Client: A methionine sits on a helix of my target, bacterial phytanoyl-CoA dioxygenase, close to a loop bearing both acidic and basic side chains. What does a site like this want from a 92-residue minibinder?

The target sequence is: MTINASLERTELFQQDGFALTGPLLSPEEVEAYRDVYDQMLSGRIESGDKRSDLGSHVPRKEGVEENITQIMWPSALHPPLLRMPLHSRALAVARELIGDDAVLDFDMLIHKAPHTGVPTPWHQDAAYWVDLPDTRAVSIWMALDEATLDNGCMWYVRGSHREPLRVHRPTSDGRNIECDCSEDEPGATAVPLSPGEGVAHSGTTLHYSRGNTTDHTRRAYILNYRPAAMIQLEREQGMDHGLENNERKVRNKNAETAGS

The starting binder is: MSEEERRREERRRELLREAKELFRERLEEIKRFYREHEDEGEEGDAVLNIEHENIILAFVPRTASLVVYLRDPETGEWDVLQVQLDKEELRR

The two are predicted to dock like this:
Amino acid sequence: MTINASLERTELFQQDGFALTGPLLSPEEVEAYRDVYDQMLSGRIESGDKRSDLGSHVPRKEGVEENITQIMWPSALHPPLLRMPLHSRALAVARELIGDDAVLDFDMLIHKAPHTGVPTPWHQDAAYWVDLPDTRAVSIWMALDEATLDNGCMWYVRGSHREPLRVHRPTSDGRNIECDCSEDEPGATAVPLSPGEGVAHSGTTLHYSRGNTTDHTRRAYILNYRPAAMIQLEREQGMDHGLENNERKVRNKNAETAGS
Amino acid sequence: MSEEERRREERRRELLREAKELFRERLEEIKRFYREHEDEGEEGDAVLNIEHENIILAFVPRTASLVVYLRDPETGEWDVLQVQLDKEELRR
């Protein structure tokens, strides 16, 4: 990576709340990740309680296992992933964007099945988090399949990371949170990607993705990075994004402890 | 500068003195951690977190740097700084 490209990415991230990472994986490396991904989807690598359907509020077509498959902590389920190139390359980007004390907070896989049309609603990641003293955070979304408008590429609202968090509420199935926003929002920007490319967003940037209305699967690998000290504080409160806890609901405990 | 700002700055200076003392007290642990992790290269992700009262020291062996968190004991607000350490001293 050239010095000029690195400086431009950091400036865009600070200005916009998101920035392209550039290529993270070669085509050959993408195939290796697809193989691991498919082993998890088929159940050859067991995921247990770390697997859920984020689109469960929509009836599934017969033969479709999930509308939107989320698998939390693939790196814990299959530790060889930590030695494959994505984790170190994404870590380098995260350190550039939020500092040298950044480490992996958690990773996840998101798969949108063909023809489901179920969106991931507008939200800000920080609405999930406990109140911590250092709010530096970056999520890197890496495409394993071409990401397009029709199959659910990411959308961001440029500059939204500098505004107060919007009010969030649980979705009807309790699997997501959502806030009021739309593609007509000033600064709303779609980010199509080729396989092996990524986009980084800050913890407070508004984002969403459309449902997948195409004939093809849309697979993504997401890596979240935060300062190591903040991750340790969160773990000390029992919040680990499903590493040892069974339900996503544990992430919202700071709202239940208001007034302590 | 207002009186409230002056008092807050005084508390911040005291926290910095306390952070320096904590660093000195835990220096041998930091040096040991550095030696254990200094050969991990750019792919190393180790960080040592040392917490004491209103202070957190987060030591990064890859760059020999320290992220220092200071919590104002009256307001609860945090300040965050970064400090570059001398690699040769850490190796001694």
């Amino acid at each position: 990576m050239t010095i000029n490209a690195s400086l431009e990415r950091t400036e865009l991230f600070q200005q916009d709340g998101f920035a392209l990472t550039g290529p993270l994986l070669s085509p050959e490396e993408v195939e290796a990740y697809r193989d691991v991904y498919d082993q998890m989807l088929s159940g050859r690598i067991e995921s247990g309680d770390k697997r859920s359907d984020l689109g469960s509020h929509v009836p599934r077509k017969e033969g479709v296992e999930e509308n939107i498959t989320q698998i939390m902590w693939p790196s814990a389920l299959h530790p060889p992933l930590l030695r494959m190139p994505l984790h170190s390359r994404a870590l380098a980007v995260a350190r550039e964007l939020i500092g040298d004390d950044a480490v992996l907070d958690f990773d996840m896989l998101i798969h949108k099945a063909p023809h489901t049309g179920v969106p991931t609603p507008w939200h800000q990641d920080a609405a999930y988090w406990v109140d911590l003293p250092d709010t530096r955070a970056v999520s890197i979304w890496m495409a394993l399949d071409e990401a397009t408008l029709d199959n659910g590429c990411m959308w961001y609202v440029r500059g939204s990371h500098r505004e107060p968090l919007r009010v969030h509420r649980p979705t009807s199935d309790g699997r997501n949170i959502e806030c009021d926003c739309s593609e007509d929002e000033p600064g709303a920007t779609a980010v199509p990607l080729s396989p092996g490319e990524g986009v980084a967003h800050s913890g407070t940037t508004l984002h969403y993705s459309r449902g997948n209305t195409t004939d093809h699967t849309r697979r993504a690998y997401i890596l979240n990075y935060r300062p190591a000290a903040m991750i340790q504080l969160e773990r000390e409160q029992g919040m680990d994004h499903g590493l040892e806890n069974n339900e996503r609901k544990v992430r919202n405990k700071n709202a239940e402890t208001a007034g302590s | 500068m207002s009186e409230e700002e002056r008092r807050r700055e005084e508390r911040r200076r005291e926290l910095l003195r306390e952070a320096k003392e904590l660093f000195r007290e835990r220096l041998e642990e930091i040096k040991r951690f550095y030696r254990e992790h200094e050969d991990e290269g750019e792919e190393g992700d180790a960080v040592l977190n040392i917490e004491h009262e209103n202070i957190i020291l987060a030591f990064v062996p890859r760059t020999a740097s320290l992220v220092v968190y200071l919590r104002d004991p009256e307001t609860g607000e945090w300040d965050v700084l970064q400090v570059q350490l001398d690699k040769e001293e850490l190796r001694r």

Consultant: Every structure and every effect on binding here is computed, not measured. In the starting model, the binder's Tyr69 lies against that methionine, Met230, and hydrogen-bonds to the target's Asp134 and Arg136. Binder Asn49 meets the target helix around Gln232, while the binder loop carrying Glu42 and Glu43 faces the target's Ser88 and Arg95. This design is our baseline, and any variant that ranks higher replaces it.

Client: What happens with binder Asp45 to Asn?

Consultant: Predicted binding is essentially unchanged, so the baseline stays. In this loop, aspartate only grazes the target's Leu91, Arg95 and Val103, whereas asparagine settles against Val103. Removing the charge while keeping a small polar group seems to achieve little.

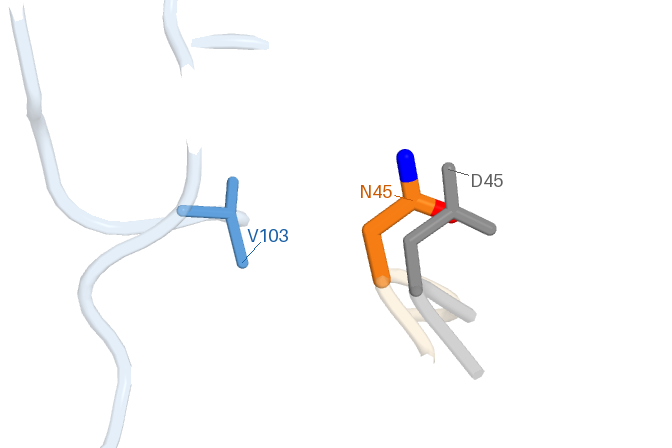
Asp45 to Asn near target Val103, with the old binder laid onto the new pose, the old side chain gray, the new one orange and target residues blue. Throughout, dashed lines are the polar contacts of just the one model drawn; some don't hold up in repeat predictions, and the text doesn't count them.

Client: And Tyr69 to Phe, on the binder's third strand?

Consultant: That variant ranks far lower. Phenylalanine keeps the ring that rests against target Asp134, Ala229 and Met230, but lacks the hydroxyl for bonding to Asp134 and Arg136. The variant cannot be placed reliably on the target, so the hydroxyl's importance is an inference.

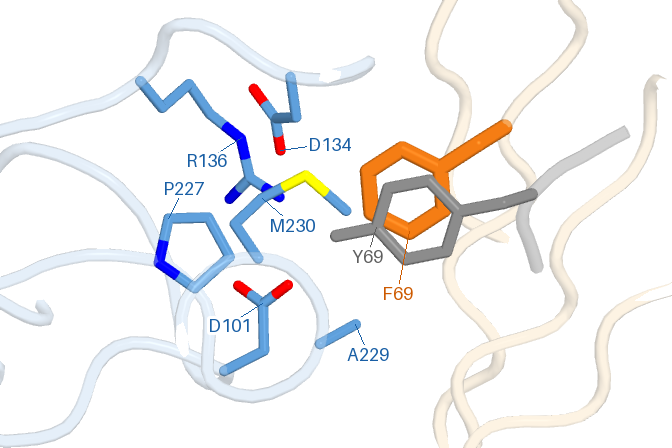
Tyr69 to Phe, with target Asp134, Arg136, Ala229 and Met230.

Client: What about Tyr69 to Trp?

Consultant: Predicted binding is much weaker, and again no trustworthy arrangement emerges. Tryptophan can donate a hydrogen bond, but from a bulkier ring and at another angle, so it probably cannot reproduce tyrosine's fit between target Asp134 and Met230.

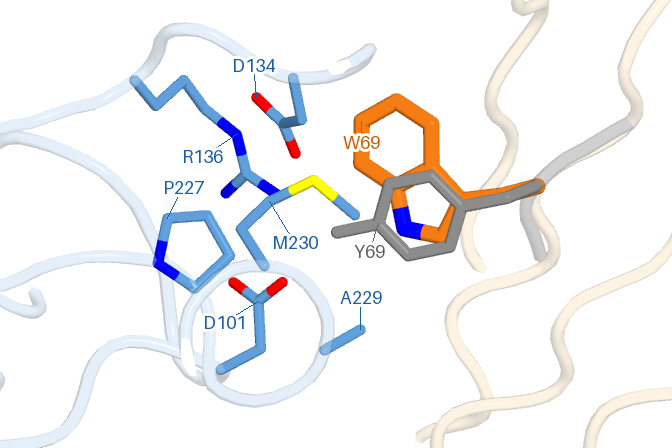
Tyr69 to Trp, laid onto the earlier design's pose, with target Asp134, Arg136 and Met230.

Client: How does Tyr69 to Ile fare?

Consultant: It is predicted to impair binding severely, and Tyr69 stays. There is no dependable model of the new contacts, but a short, branched hydrocarbon presumably supplies neither the flat surface against target Met230 nor the polar reach to Asp134.

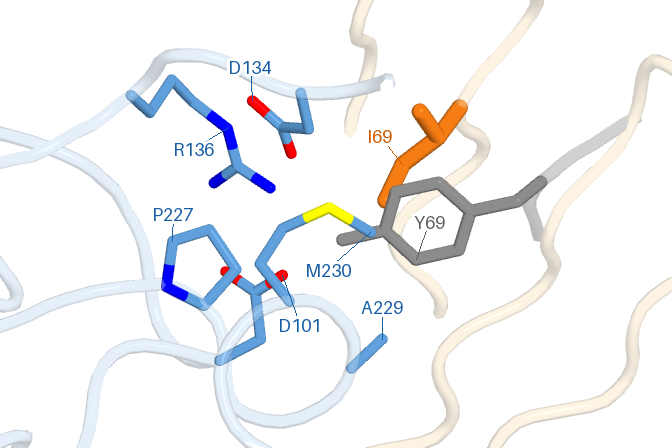
Tyr69 to Ile beside target Asp134, Arg136 and Met230.

Client: On the binder's first strand, what does Asn49 to Arg do?

Consultant: Predicted binding is improved, and Arg49 enters the baseline. Asparagine hydrogen-bonds to the target's Gln232 and the backbone of Ala228. Arginine gives up that backbone bond but keeps the one to Gln232, extends along Leu233 and forms a salt bridge with Glu236. A close approach between binder Glu51 and target Glu236, both negative, also disappears. A long chain with a positive tip appears well matched to this helix.

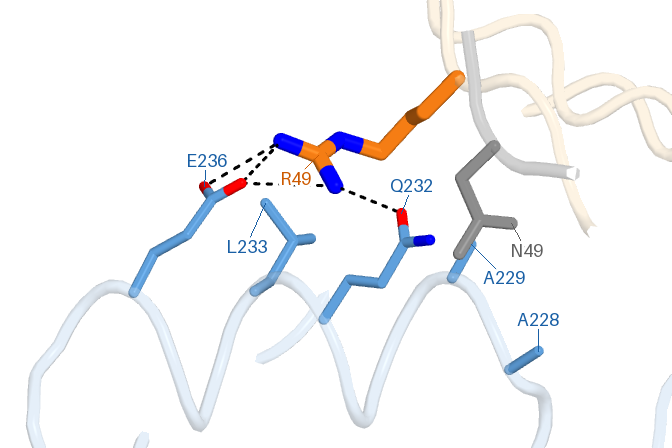
Asn49 to Arg, with target Ala228, Ala229, Gln232, Leu233 and Glu236.

Client: What comes of Asp45 to Ile in the binder's loop?

Consultant: This variant ranks higher, so Ile45 is carried forward with Arg49. Both the baseline's aspartate and the isoleucine touch target Val103, and binder Glu51 is again near target Glu236, so the contacts alone don't explain the gain. A hydrocarbon plausibly suits valine better than a polar group does, which would also fit asparagine's lack of effect.

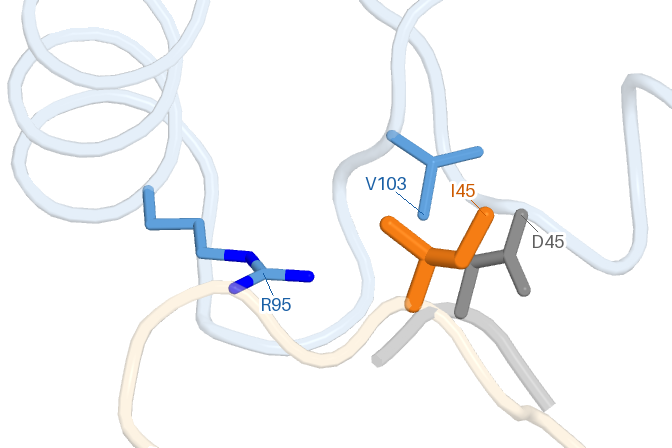
Asp45 to Ile near target Arg95 and Val103.

Client: And Glu43 to Phe, in the same loop?

Consultant: Predicted binding is stronger, and Phe43 joins the baseline. Glutamate meets only Ser88 on the target, while the ring spreads across His87, Ser88 and Leu91, probably covering more nonpolar surface. Elsewhere, binder Glu42 gains a hydrogen bond to target Ser88, binder Val47 gains contact with target Ala229 and Gln232, and binder Glu51 no longer crowds target Glu236. The losses include binder Gly44's backbone bond to target Arg95.

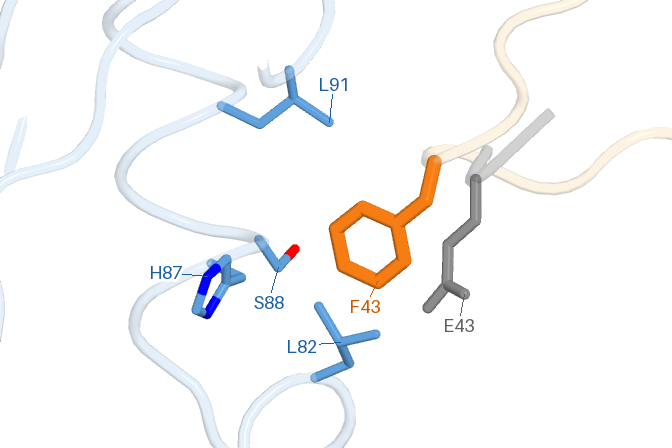
Glu43 to Phe, with the old binder laid onto the new pose, beside target Leu82, His87, Ser88 and Leu91.

Client: What if the binder now takes Arg49 to Asn?

Consultant: Predicted binding is sharply reduced. Asparagine touches target Ala229 and bonds to its backbone, but arginine's contacts with Gln232, Leu233 and Glu236 are gone. Binder Val47 also loses a backbone bond to target Gln232, and binder Glu51 again approaches target Glu236. The reversal supports arginine's value even with the new loop residues present.

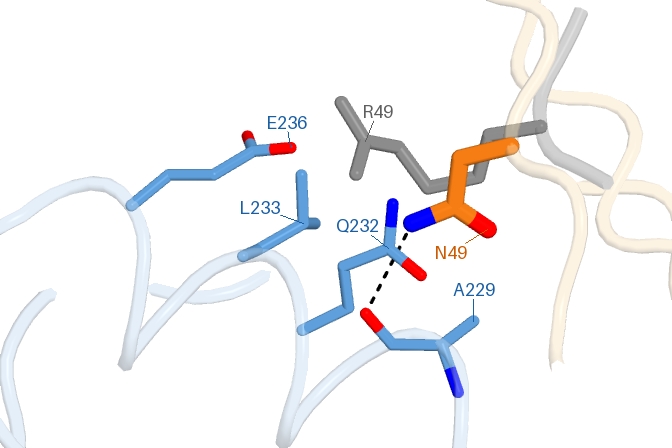
Arg49 to Asn, with target Ala229, Gln232, Leu233 and Glu236.

Client: How about Arg49 to Tyr?

Consultant: It ranks lower. Tyrosine reaches target Leu233 and bonds to the backbone of Ala229, but loses the Gln232 hydrogen bond and the Glu236 salt bridge. The binder also shifts, and its Glu42 lets go of target Ser88 and Arg95, so the cost may extend beyond this position.

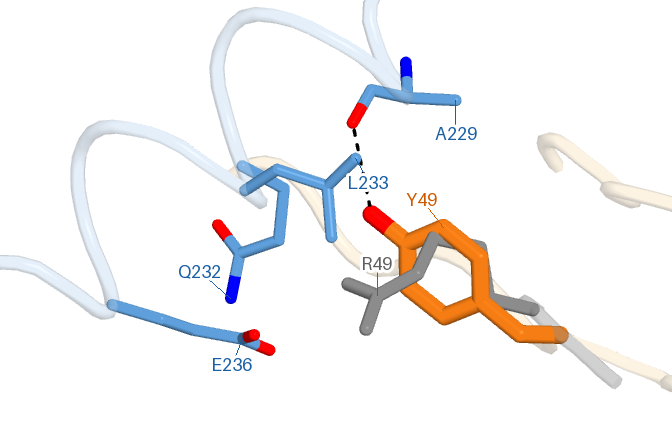
Arg49 to Tyr beside target Ala229, Gln232, Leu233 and Glu236.

Client: What is the prediction for binder Glu42 to Lys?

Consultant: Predicted binding is weaker, so Glu42 remains. Glutamate hydrogen-bonds to target Ser88 and, through its backbone, to Arg95. Lysine makes neither bond and merely brushes target Leu82 and Arg83. The loop probably loses an anchor, and new contacts elsewhere, such as binder Thr63 with target Asp100, don't compensate.

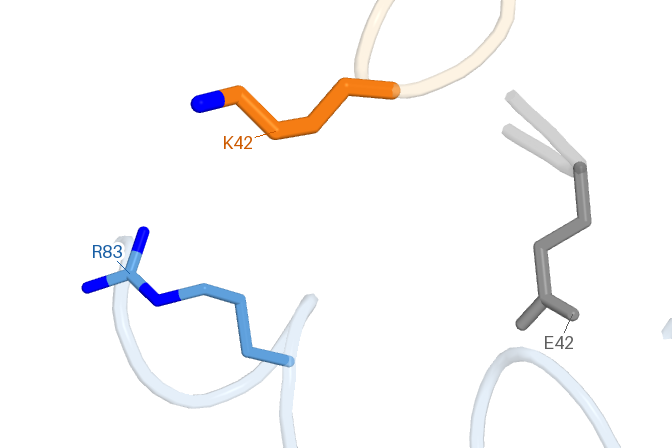
Glu42 to Lys near target Arg83, with the old binder laid onto the new pose.

Client: And binder Tyr69 to His?

Consultant: The substitution is predicted to impair binding. Histidine retains the hydrogen bond to target Asp134 and the contact with Met230, but misses Pro133, which tyrosine touches in this baseline. Binder Glu42 also loses its bond to target Ser88. A ring that still bonds to Asp134 may explain why the drop is smaller than those for phenylalanine, tryptophan and isoleucine, although those come from an earlier baseline.

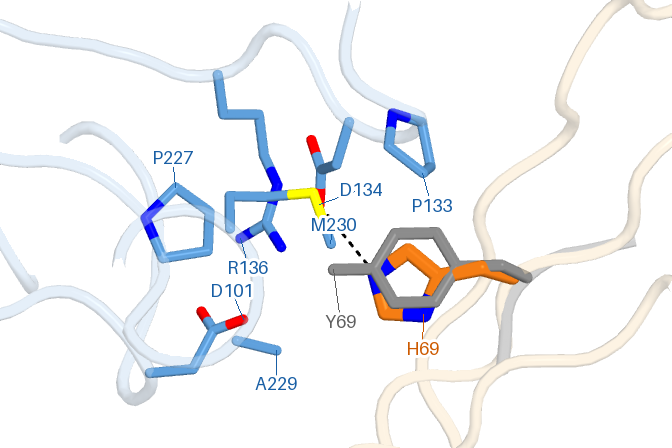
Tyr69 to His, with target Pro133, Asp134, Arg136 and Met230.

Client: In another binder loop, what does Arg62 to Trp do?

Consultant: It ranks about level, and the baseline keeps Arg62. Arginine sits near the target's like-charged Arg95 and bonds to the backbone of Asp100. Tryptophan preserves that bond, removes the repulsion and lies against target Arg95, Asp101 and Val103. However, binder Glu42 loses target Ser88 and binder Phe43 loses target Leu91, so gains and losses may cancel.

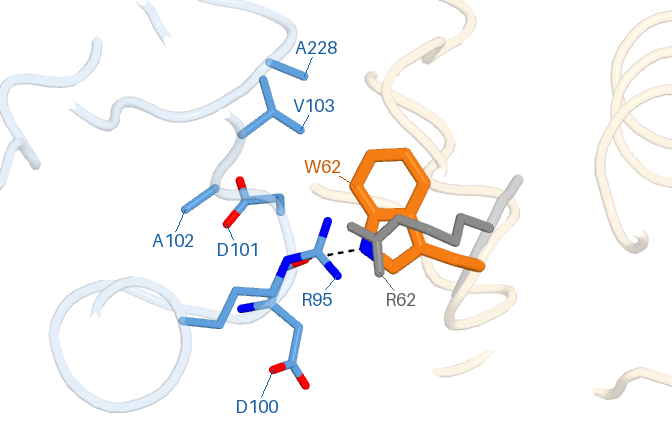
Arg62 to Trp among target Arg95, Asp100, Asp101 and Val103.

Client: What follows from binder Tyr69 to Glu?

Consultant: Predicted binding is far weaker, with no reliable placement of the binder. The likely reason is that glutamate removes the ring against target Pro133 and Met230 while bringing a negative charge toward Asp134.

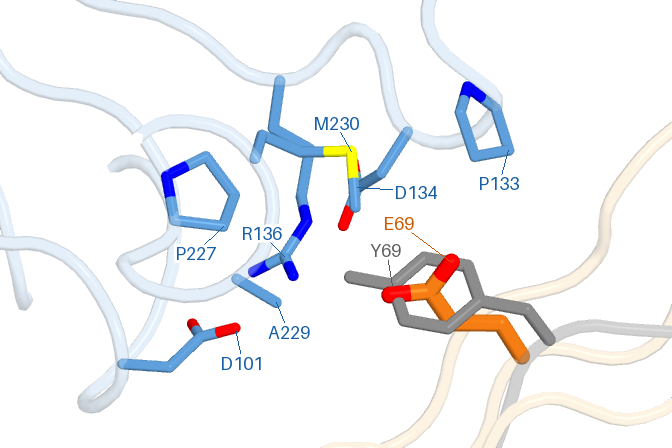
Tyr69 to Glu, with target Asp101, Pro133, Asp134 and Met230.

Client: And Gln82 to Leu, on the binder's fourth strand?

Consultant: That variant ranks lower. Glutamine only skims target Asp101 and Arg136, whereas leucine presses against Gly99 and Asp101. The binder shifts, its Glu42 loses target Ser88 and Arg95, and its Phe43 leaves target His87. Adding hydrocarbon at this polar edge seems to disturb better contacts elsewhere.

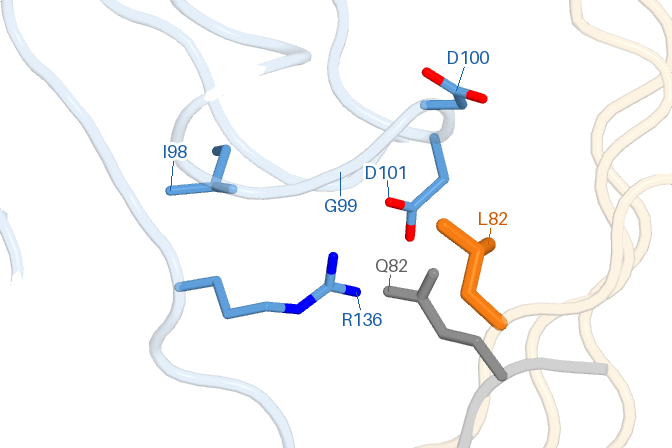
Gln82 to Leu near target Gly99, Asp100, Asp101 and Arg136.

Client: How does binder Val47 to Tyr compare?

Consultant: Predicted binding is greatly reduced. Both loop residues lie against target Ala228, Ala229 and Gln232, and tyrosine bonds to Gln232 and the Ala228 backbone, so its own contacts don't explain the drop. But binder Arg49 loses its bond to target Gln232, and binder Glu42 and Phe43 lose target Ser88 and His87, respectively. The larger ring may keep its neighbors from seating well.

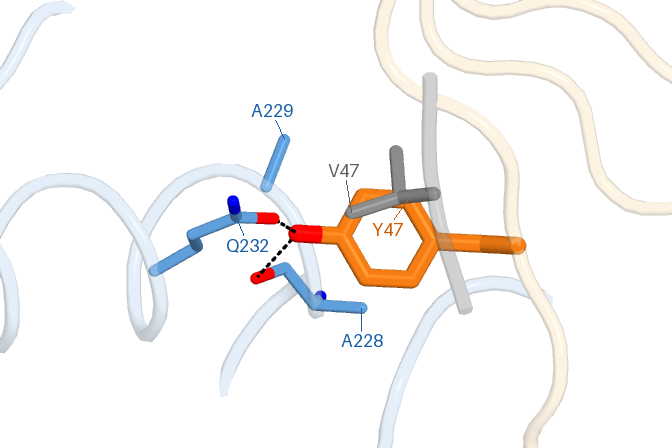
Val47 to Tyr beside target Ala228, Ala229 and Gln232.

Client: What about binder Arg49 to Met?

Consultant: It ranks much lower. Methionine touches target Ala229 and Leu233, but replaces neither the hydrogen bond to Gln232 nor the salt bridge with Glu236. Together with asparagine and tyrosine, it suggests that this position needs arginine's charged tip as well as its length.

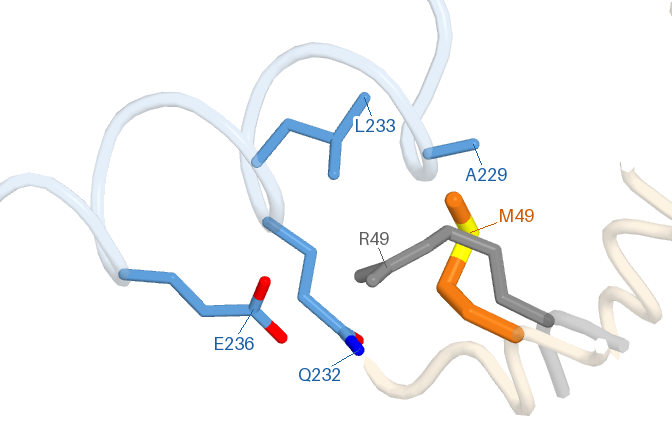
Arg49 to Met, with target Ala229, Gln232, Leu233 and Glu236.

Client: And binder Phe43 to Tyr?

Consultant: The added hydroxyl is predicted to impair binding. The ring still meets target Ser88 and Leu91 but leaves His87. Binder Glu42 loses its bond to Ser88, and binder Val47 its backbone bond to target Gln232. Since glutamate also ranks below phenylalanine here, this patch appears to prefer a wholly nonpolar side chain.

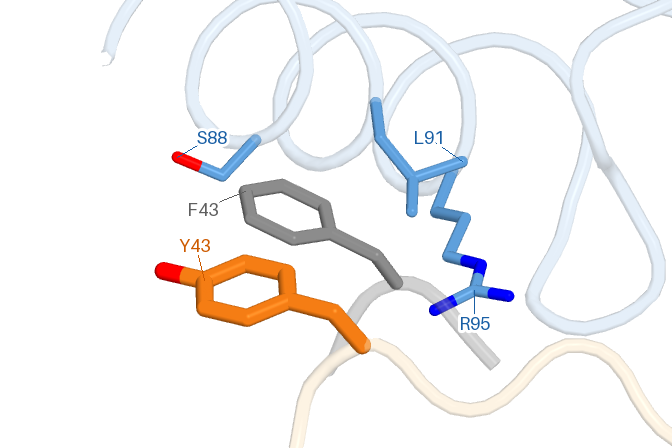
Phe43 to Tyr, with the old binder laid onto the new pose, near target Ser88, Leu91 and Arg95.

Client: Which design is best overall?

Consultant: It combines Asn49 to Arg, Asp45 to Ile and Glu43 to Phe. It ranks far higher than the start, and its interface is modelled with confidence.

Its sequence is: MSEEERRREERRRELLREAKELFRERLEEIKRFYREHEDEGEFGIAVLRIEHENIILAFVPRTASLVVYLRDPETGEWDVLQVQLDKEELRR

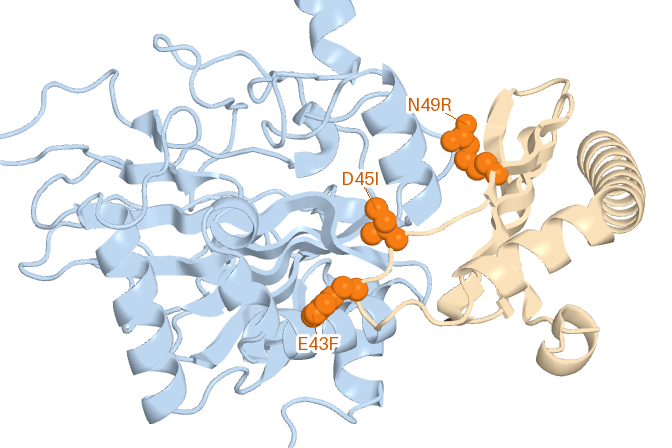
The whole final complex, with the target pale blue, the binder pale orange and the side chains that differ from the start as orange spheres.

Client: So what does this target want from a binder?

Consultant: The predictions favor tyrosine at binder position 69, with its ring against target Pro133 and Met230 and its hydroxyl bonded to Asp134. Every replacement tried ranks lower, most by a wide margin. At binder position 49 they favor arginine, long and positive enough to span target Gln232, Leu233 and Glu236.

In the binder's loop, they favor glutamate at 42 for target Ser88 and Arg95, a nonpolar ring at 43 for His87, Ser88 and Leu91, a branched hydrocarbon at 45 for Val103, and compact valine at 47 against Ala228, Ala229 and Gln232.

On the binder, they argue against lysine at 42, a polar tip at 43, a bulky ring at 47, an uncharged residue at 49 and leucine at 82. Extra local contact, as with tryptophan at 62, brings no predicted gain when it comes with losses elsewhere in the interface.